A proline stands on a loop between helices of the target, a chemotaxis protein from a Lachnospiraceae bacterium, at a site that mixes hydrophobic side chains with charged and polar ones. The binder is a nanobody. Every structure and outcome here comes from a model, so experiments might tell a different story.

Target sequence: MTTQDREFLDRINKYSEEVLKDIDPQTTHVSEQLNKLRPIMEELASELNMNIEDVFIKYMDLASEQGVEAENKYREDLGPDFDFKL

Starting nanobody: QVQLQESGGGLVQTGGSLRLSCKASGRGASTYNMAWSRQAPGKQREFVASISWSGGLTYYSGSVKGRFTVSRDNAKETVYLQMNDLKPEDSAVYYCAATLFGLFLYDDDDYDYWGRGTQVTVSS

Here is the predicted structure of the unmutated complex.
Amino acid sequence: MTTQDREFLDRINKYSEEVLKDIDPQTTHVSEQLNKLRPIMEELASELNMNIEDVFIKYMDLASEQGVEAENKYREDLGPDFDFKL
Amino acid sequence: QVQLQESGGGLVQTGGSLRLSCKASGRGASTYNMAWSRQAPGKQREFVASISWSGGLTYYSGSVKGRFTVSRDNAKETVYLQMNDLKPEDSAVYYCAATLFGLFLYDDDDYDYWGRGTQVTVSS
């Protein structure tokens, strides 16, 4: 993992701790938790000149450290209906 | 990338206390969200407790809430599980787990790295 990739993850994880502190993750669906991250994902998409879907995929890939197989697992957990588009 | 080593397990009487430690070694170990899970013989592994990378968020399963406390010391790269008022049903192998993923801190399917476990046995 590069230094830039670590910084990418650190920004998201810092933001997520702030926005998730007021929810109960045991009663909040994964898609709702991911939707709370949209503002940081939009900010990163603009900074990196990426579409937001690729930002979410990058996050999941880096967070798992398992590569393509982990990406497929996360997509299965989210289901085909999760809307990456804003 | 991160290696996890649990310690502190053992035999304790009902009503007793134990503190488990999980040493996380590797570059950036303090940036991982961490969890404790347990598995009793013949049962599925179950989530026990989790703590965010900064220690700012903690989550507990209903079966341990109020009795167990998860904490971390990032300077020592160690996560702790303080287990009080132990019961025979708490007997299990306890596993430490880690992920960089900042969601689902209570869902142990999302943790990428796992320790080898430490046995906790609570006698009547």

Residues are numbered sequentially along each chain, not by an antibody scheme. All mutations are in the nanobody, and each variant is compared with its parent, the best design up to that point. The first parent is the starting sequence, which the model cannot place on the target with confidence.

The first variant combines G55->A in CDR2 with Y106->H in CDR3, neither of which has a known partner in the parent. The predicted consequence of the pair is that binding worsens. The placement stays uncertain, so neither the added methyl group nor the more polar ring can be singled out.

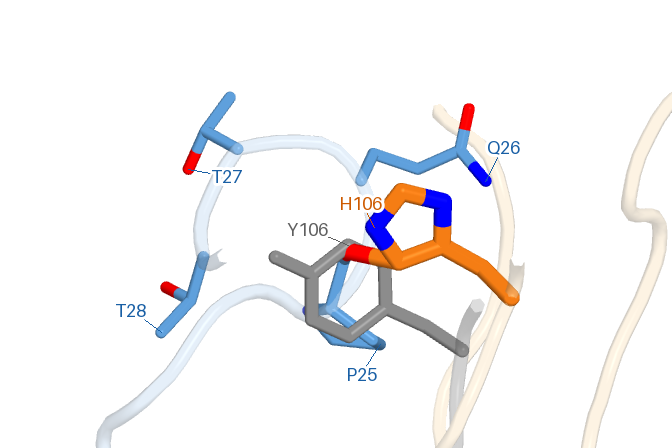
Y106->H near target P25, Q26, T27 and T28, with the parent overlaid on the variant's pose, the old side chain gray, the new one orange and target residues blue. In every panel, a dashed line is a polar contact in that particular model; the discussion ignores those that don't recur across predictions.

Next come S52->H in CDR2 and D112->S in CDR3, again without known contacts. Looking at the two together, the computed verdict is unfavorable. One adds bulk and the other removes a charge, but no reliable interface emerges to show which matters.

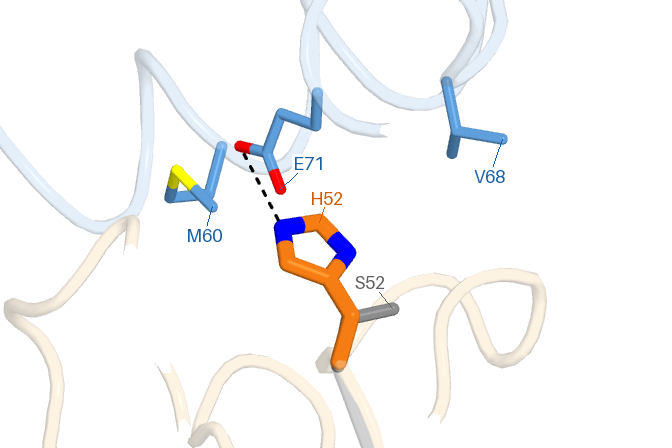
S52->H with target M60, V68 and E71, the parent overlaid on the variant's pose.

W53->Q replaces a large CDR2 aromatic, whose surroundings are unknown, with a flexible amide. The model suggests that this leaves affinity about where it was. With neither design reliably docked, the tie says little about what tryptophan could contribute, and the parent stays.

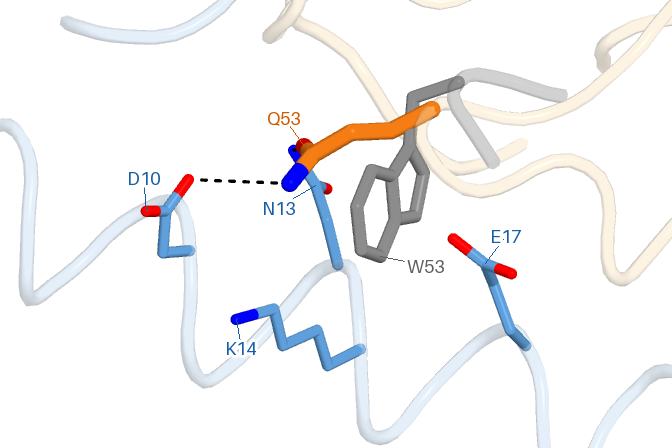
W53->Q with target D10, N13, K14 and E17.

S52->G and S54->M remove hydroxyls from CDR2, where neither serine has an established partner. For this pair, binding is predicted to worsen. Glycine loosens a backbone and methionine adds hydrophobic bulk, but the pose is too uncertain to connect either to the result.

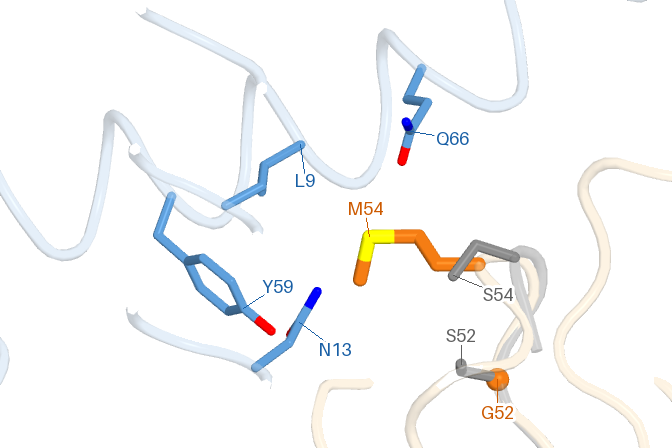
S52->G and S54->M with target L9, N13, Y59 and Q66, the parent overlaid on the variant's pose.

L57->Q makes a hydrophobic CDR2 position polar, with no contacts to go on. Here the modelled verdict on binding is unfavorable. The nanobody still finds no dependable position, leaving the cause open.

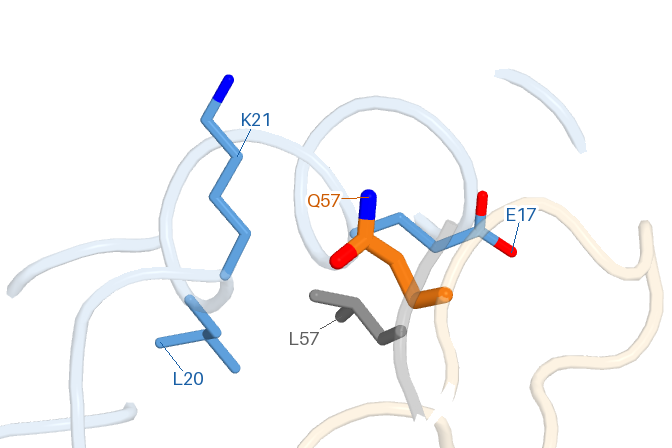
L57->Q with target E17, L20 and K21.

S54->N in CDR2 comes with F101->V in CDR3, and the old residues again have no defined neighbors. The model puts affinity lower than before. The complex remains unresolved and the two effects cannot be separated, so the starting sequence is still the parent.

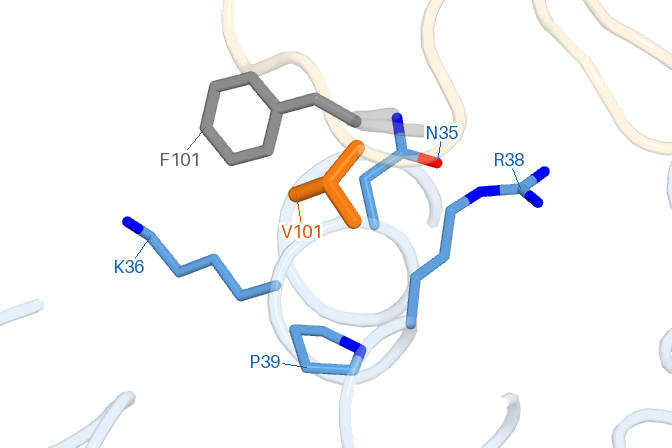
F101->V with target N35, K36, R38 and P39, the parent overlaid on the variant's pose.

D110->Y swaps an acid for an aromatic in the aspartate-rich stretch of CDR3, where the old residue has no assigned contacts. The predicted consequence is that binding improves greatly. A defined pose appears, with Y110 lying against target K73 and hydrogen bonding to target D77. Tyrosine plausibly suits this helix because its ring can cover the lysine's hydrocarbon stem and it can donate a hydrogen bond to an acid that aspartate would repel. This variant becomes the parent.

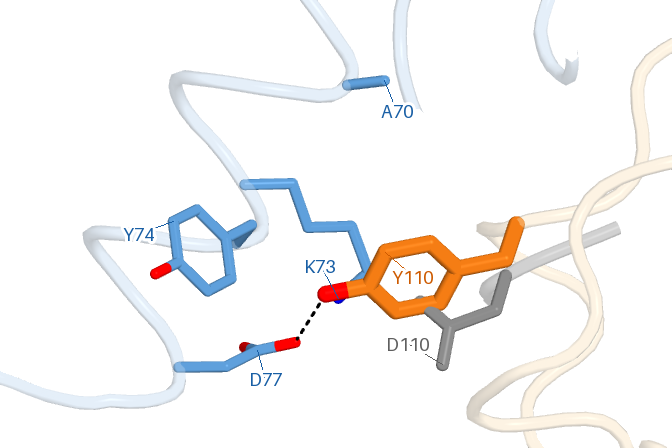
D110->Y with target A70, K73, Y74 and D77.

Y113->R changes a CDR3 tyrosine that rests against target E65 and hydrogen bonds to it. The computed binding verdict is neutral. Arginine keeps the contact and forms a salt bridge with E65, while binder W53 gains a hydrogen bond to target E17 and binder L103 leaves target F56. An exposed ion pair may be worth no more than the hydrogen bond it replaces, and Y113 stays.

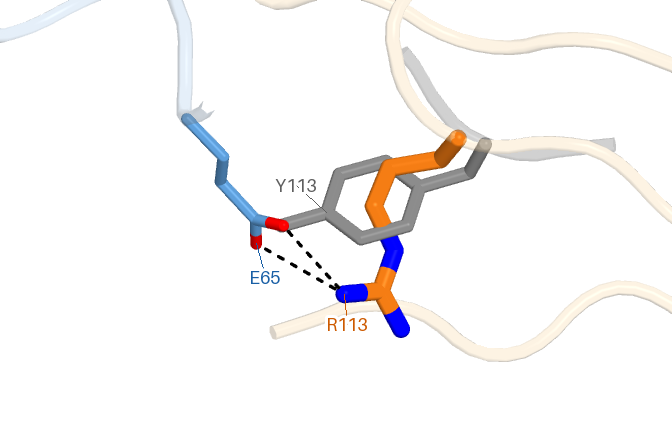
Y113->R with target E65.

T31->L alters a CDR1 threonine that hydrogen bonds to target R6. The model suggests that affinity ends up lower. Leucine only grazes R6, and probably offers too little hydrophobic contact to make up for the missing hydroxyl.

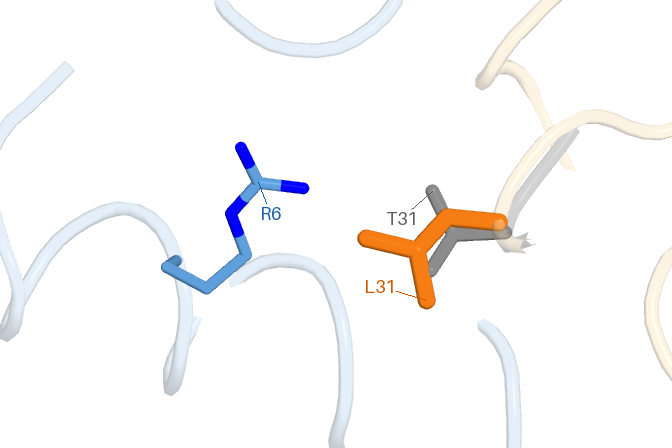
T31->L with target R6.

L100->I moves a branch point in CDR3, where the leucine sits against target L9 and A63 and its backbone hydrogen bonds to target N13. Binding is predicted to worsen. Isoleucine keeps A63 and the backbone bond but no longer reaches L9, and binder T31 loses its bond to target R6. The isomers are similarly hydrophobic, so shape is the likely difference.

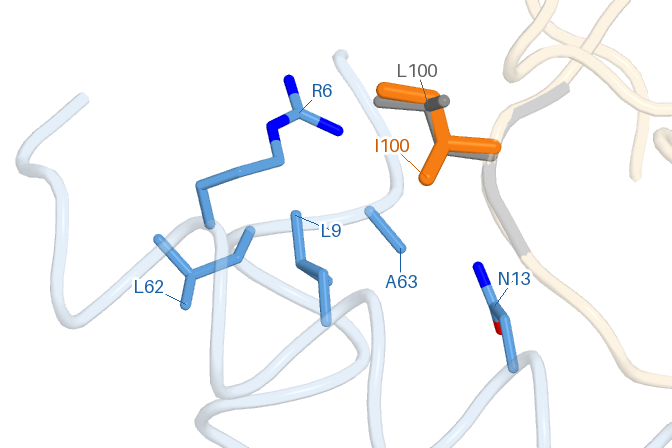
L100->I with target R6, L9, N13, L62 and A63.

D107->E and Y110->N both act on CDR3. In the parent, D107 forms a salt bridge with target K73, close to the like charge of target D77, and Y110 engages both residues. The modelled verdict on the pair is unfavorable. E107 finds no lasting partner, N110 hydrogen bonds to target Y74 instead, and binder D109 also comes away from K73. Losing the hold on that lysine is a plausible cause, though the blame cannot be divided.

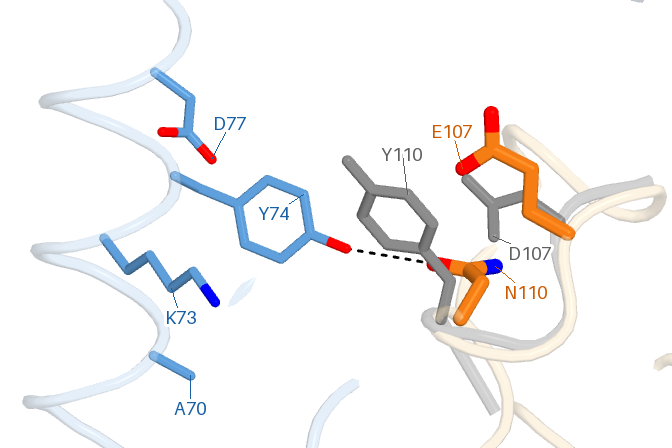
D107->E and Y110->N with target A70, K73, Y74 and D77.

F101->I replaces a CDR3 ring that lies against target Y59, M60 and A63, with a main-chain hydrogen bond to A63. The model suggests that this leaves affinity higher than before. Isoleucine gives up Y59 and that bond, settling against M60, A63 and S64. Binder Y110 now reaches target M60, and the backbones of binder Y60 and D109 bond to target Q26 and Q66, although T31 loses target R6. A smaller hydrophobic side chain may let the surrounding loop seat better. I101 is carried forward.

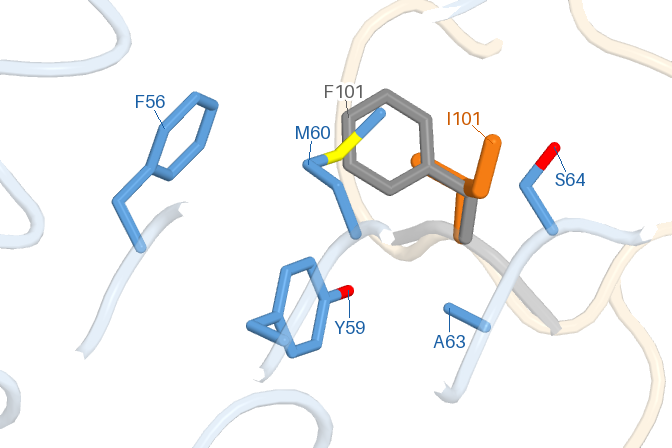
F101->I with target F56, Y59, M60, A63 and S64.

S52->A removes the CDR2 hydroxyl that hydrogen bonds to target E17. The predicted consequence is weaker binding. Alanine makes no steady contact, and a new one between binder L103 and target Y59 does not compensate. Since little but the hydroxyl changes, its bond to the glutamate probably matters.

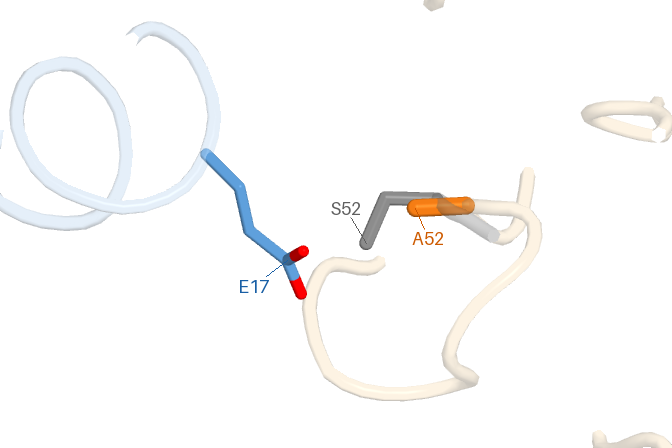
S52->A with target E17.

D112->H changes a CDR3 aspartate that nestles against the target loop at S64 and E65, hydrogen bonding to S64, Q66 and the E65 backbone. The computed verdict is unfavorable. Histidine merely touches S64, and binder I101 loses that residue. Binder Y32 and L100 pick up target E65, but this apparently does not replace a compact carboxylate that can accept hydrogen bonds from the loop.

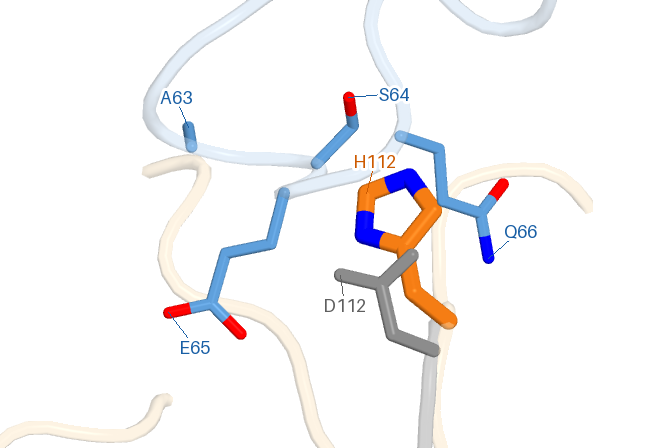
D112->H with target A63, S64, E65 and Q66.

F104->L and Y106->I exchange CDR3 aromatics for aliphatic residues. F104 contacts target V30 and Y74, while Y106 leans on target P25 and Q33 and hydrogen bonds to Q33. The model puts the resulting affinity higher than before. L104 now lies against target I23 and P25, its backbone bonding to Q33, and I106 covers P25 and Q26. Binder Y59 gains a hydrogen bond to target D24, binder Y32 engages target E65, and binder D107 no longer crowds target D77, though the backbone bonds to Q26 and Q66 go. Smaller side chains may fit the proline loop better, but the credit belongs to the pair, and both are carried forward.

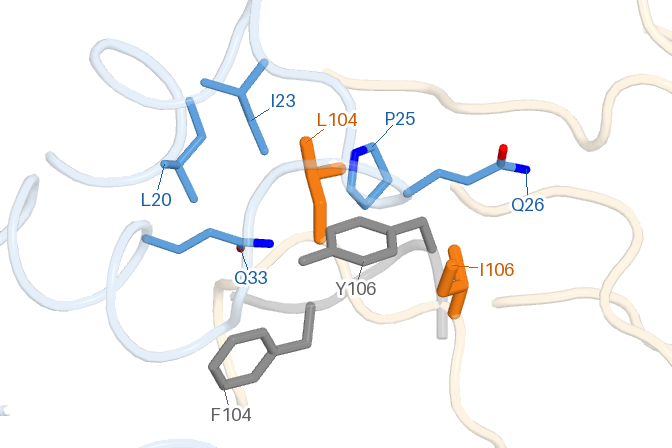
F104->L and Y106->I with target L20, I23, P25, Q26 and Q33, the parent overlaid on the variant's pose.

L103->E puts a charge on a CDR3 position that rests against target Q33 and L34. Binding is predicted to worsen sharply. The model can no longer place the nanobody reliably, most likely because a carboxylate is costly to bury in this largely hydrophobic part of the site.

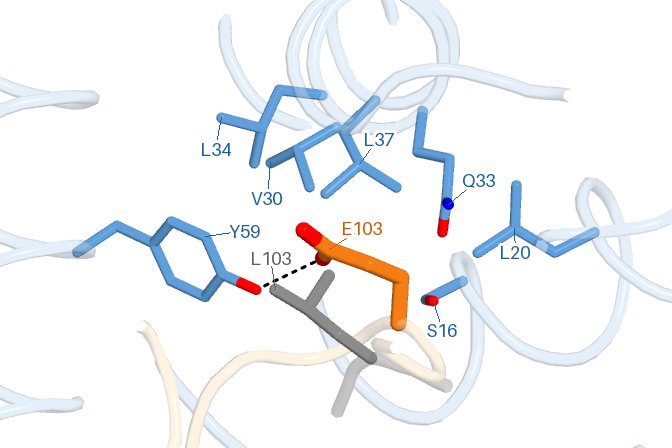
L103->E with target S16, L20, V30, Q33, L34, L37 and Y59.

G102->S adds a side chain to the CDR3 glycine whose backbone hydrogen bonds to target N13, S16 and Y59. The modelled verdict is strongly unfavorable. Serine keeps the S16 and Y59 bonds, presses against target I12 and N13, and bonds to N13 through its side chain. However, the backbone bonds from binder positions 100 and 102 to N13 are both lost. Even a small side chain seems to keep the loop from lying close to the helix.

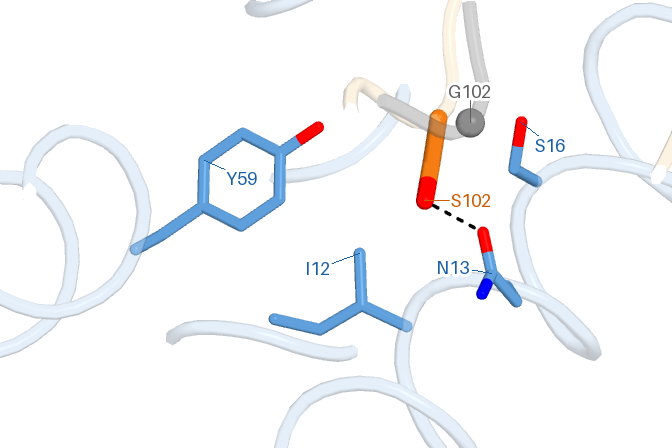
G102->S with target I12, N13, S16 and Y59.

Y59->F in CDR2 comes with G102->D in CDR3. Binder Y59 hydrogen bonds to target D24 and Q26 and touches P25, while G102 makes the backbone bonds just described. The model suggests that affinity falls far below the parent's. F59 contacts P25 and Q26 without the hydrogen bonds. D102 bonds to target S16 but brings its charge near target E17, and the backbone bonds to N13 disappear as they do with serine. Position 102 could explain much of the drop, so the value of the tyrosine hydroxyl remains unknown.

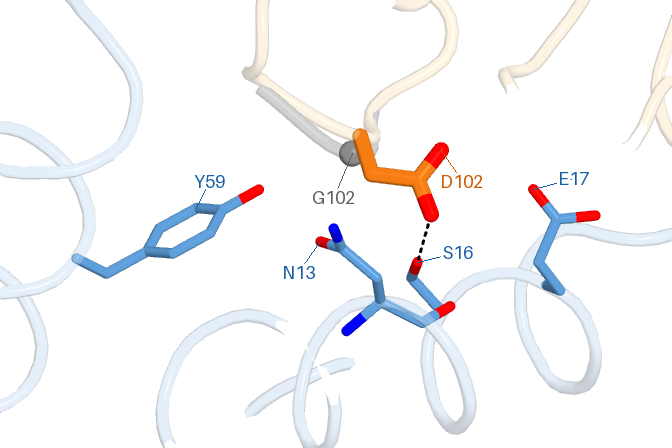
G102->D with target N13, S16, E17 and Y59.

T99->I changes a CDR3 threonine that only brushes target A63. The predicted consequence is much weaker binding. Isoleucine has no steady target contact, yet the pose shifts, with binder Y32 leaving target E65 and binder W53 leaving target K14. Direct contacts at position 99 do not explain this; the threonine may instead support the shape of CDR3.

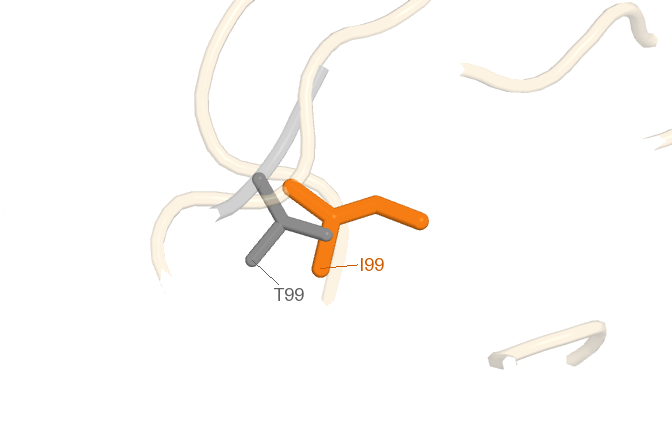
T99->I, with no target residue close enough to be drawn.

The best design overall carries F101->I, F104->L, Y106->I and D110->Y. It has a confidently modelled interface and is predicted to bind far better than the start.

Final nanobody: QVQLQESGGGLVQTGGSLRLSCKASGRGASTYNMAWSRQAPGKQREFVASISWSGGLTYYSGSVKGRFTVSRDNAKETVYLQMNDLKPEDSAVYYCAATLIGLLLIDDDYYDYWGRGTQVTVSS

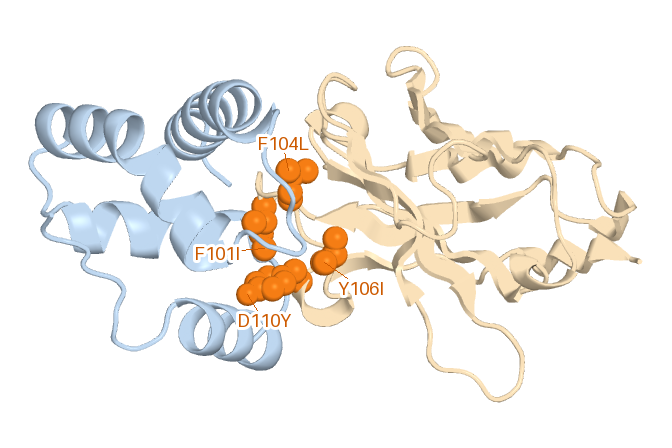
The whole final complex, with the target pale blue, the nanobody pale orange and the side chains that differ from the start as orange spheres.

The predictions favor a hydrophobic, mostly aliphatic CDR3 whose backbone lies close to the target. That means leucine at 100 to reach target L9 and A63, isoleucine at 101 against M60, A63 and S64, glycine at 102 beside N13, and leucine at 103 against Q33 and L34. Leucine at 104 and isoleucine at 106, supported only as a pair, cover the loop around target P25. Tyrosine at 110 brings the decisive predicted gain, spanning target K73 and D77, with binder D107 pairing with the same lysine.

Around this core, the model favors small polar residues: threonine at 31 for target R6, serine at 52 for E17, and aspartate at 112 for the loop from S64 to Q66. Position 113 accepts either tyrosine or arginine against target E65. The changes the predictions most discourage are a side chain at 102, a negative charge at 103, and hydrophobic bulk in place of threonine at 99, even though that residue hardly meets the target.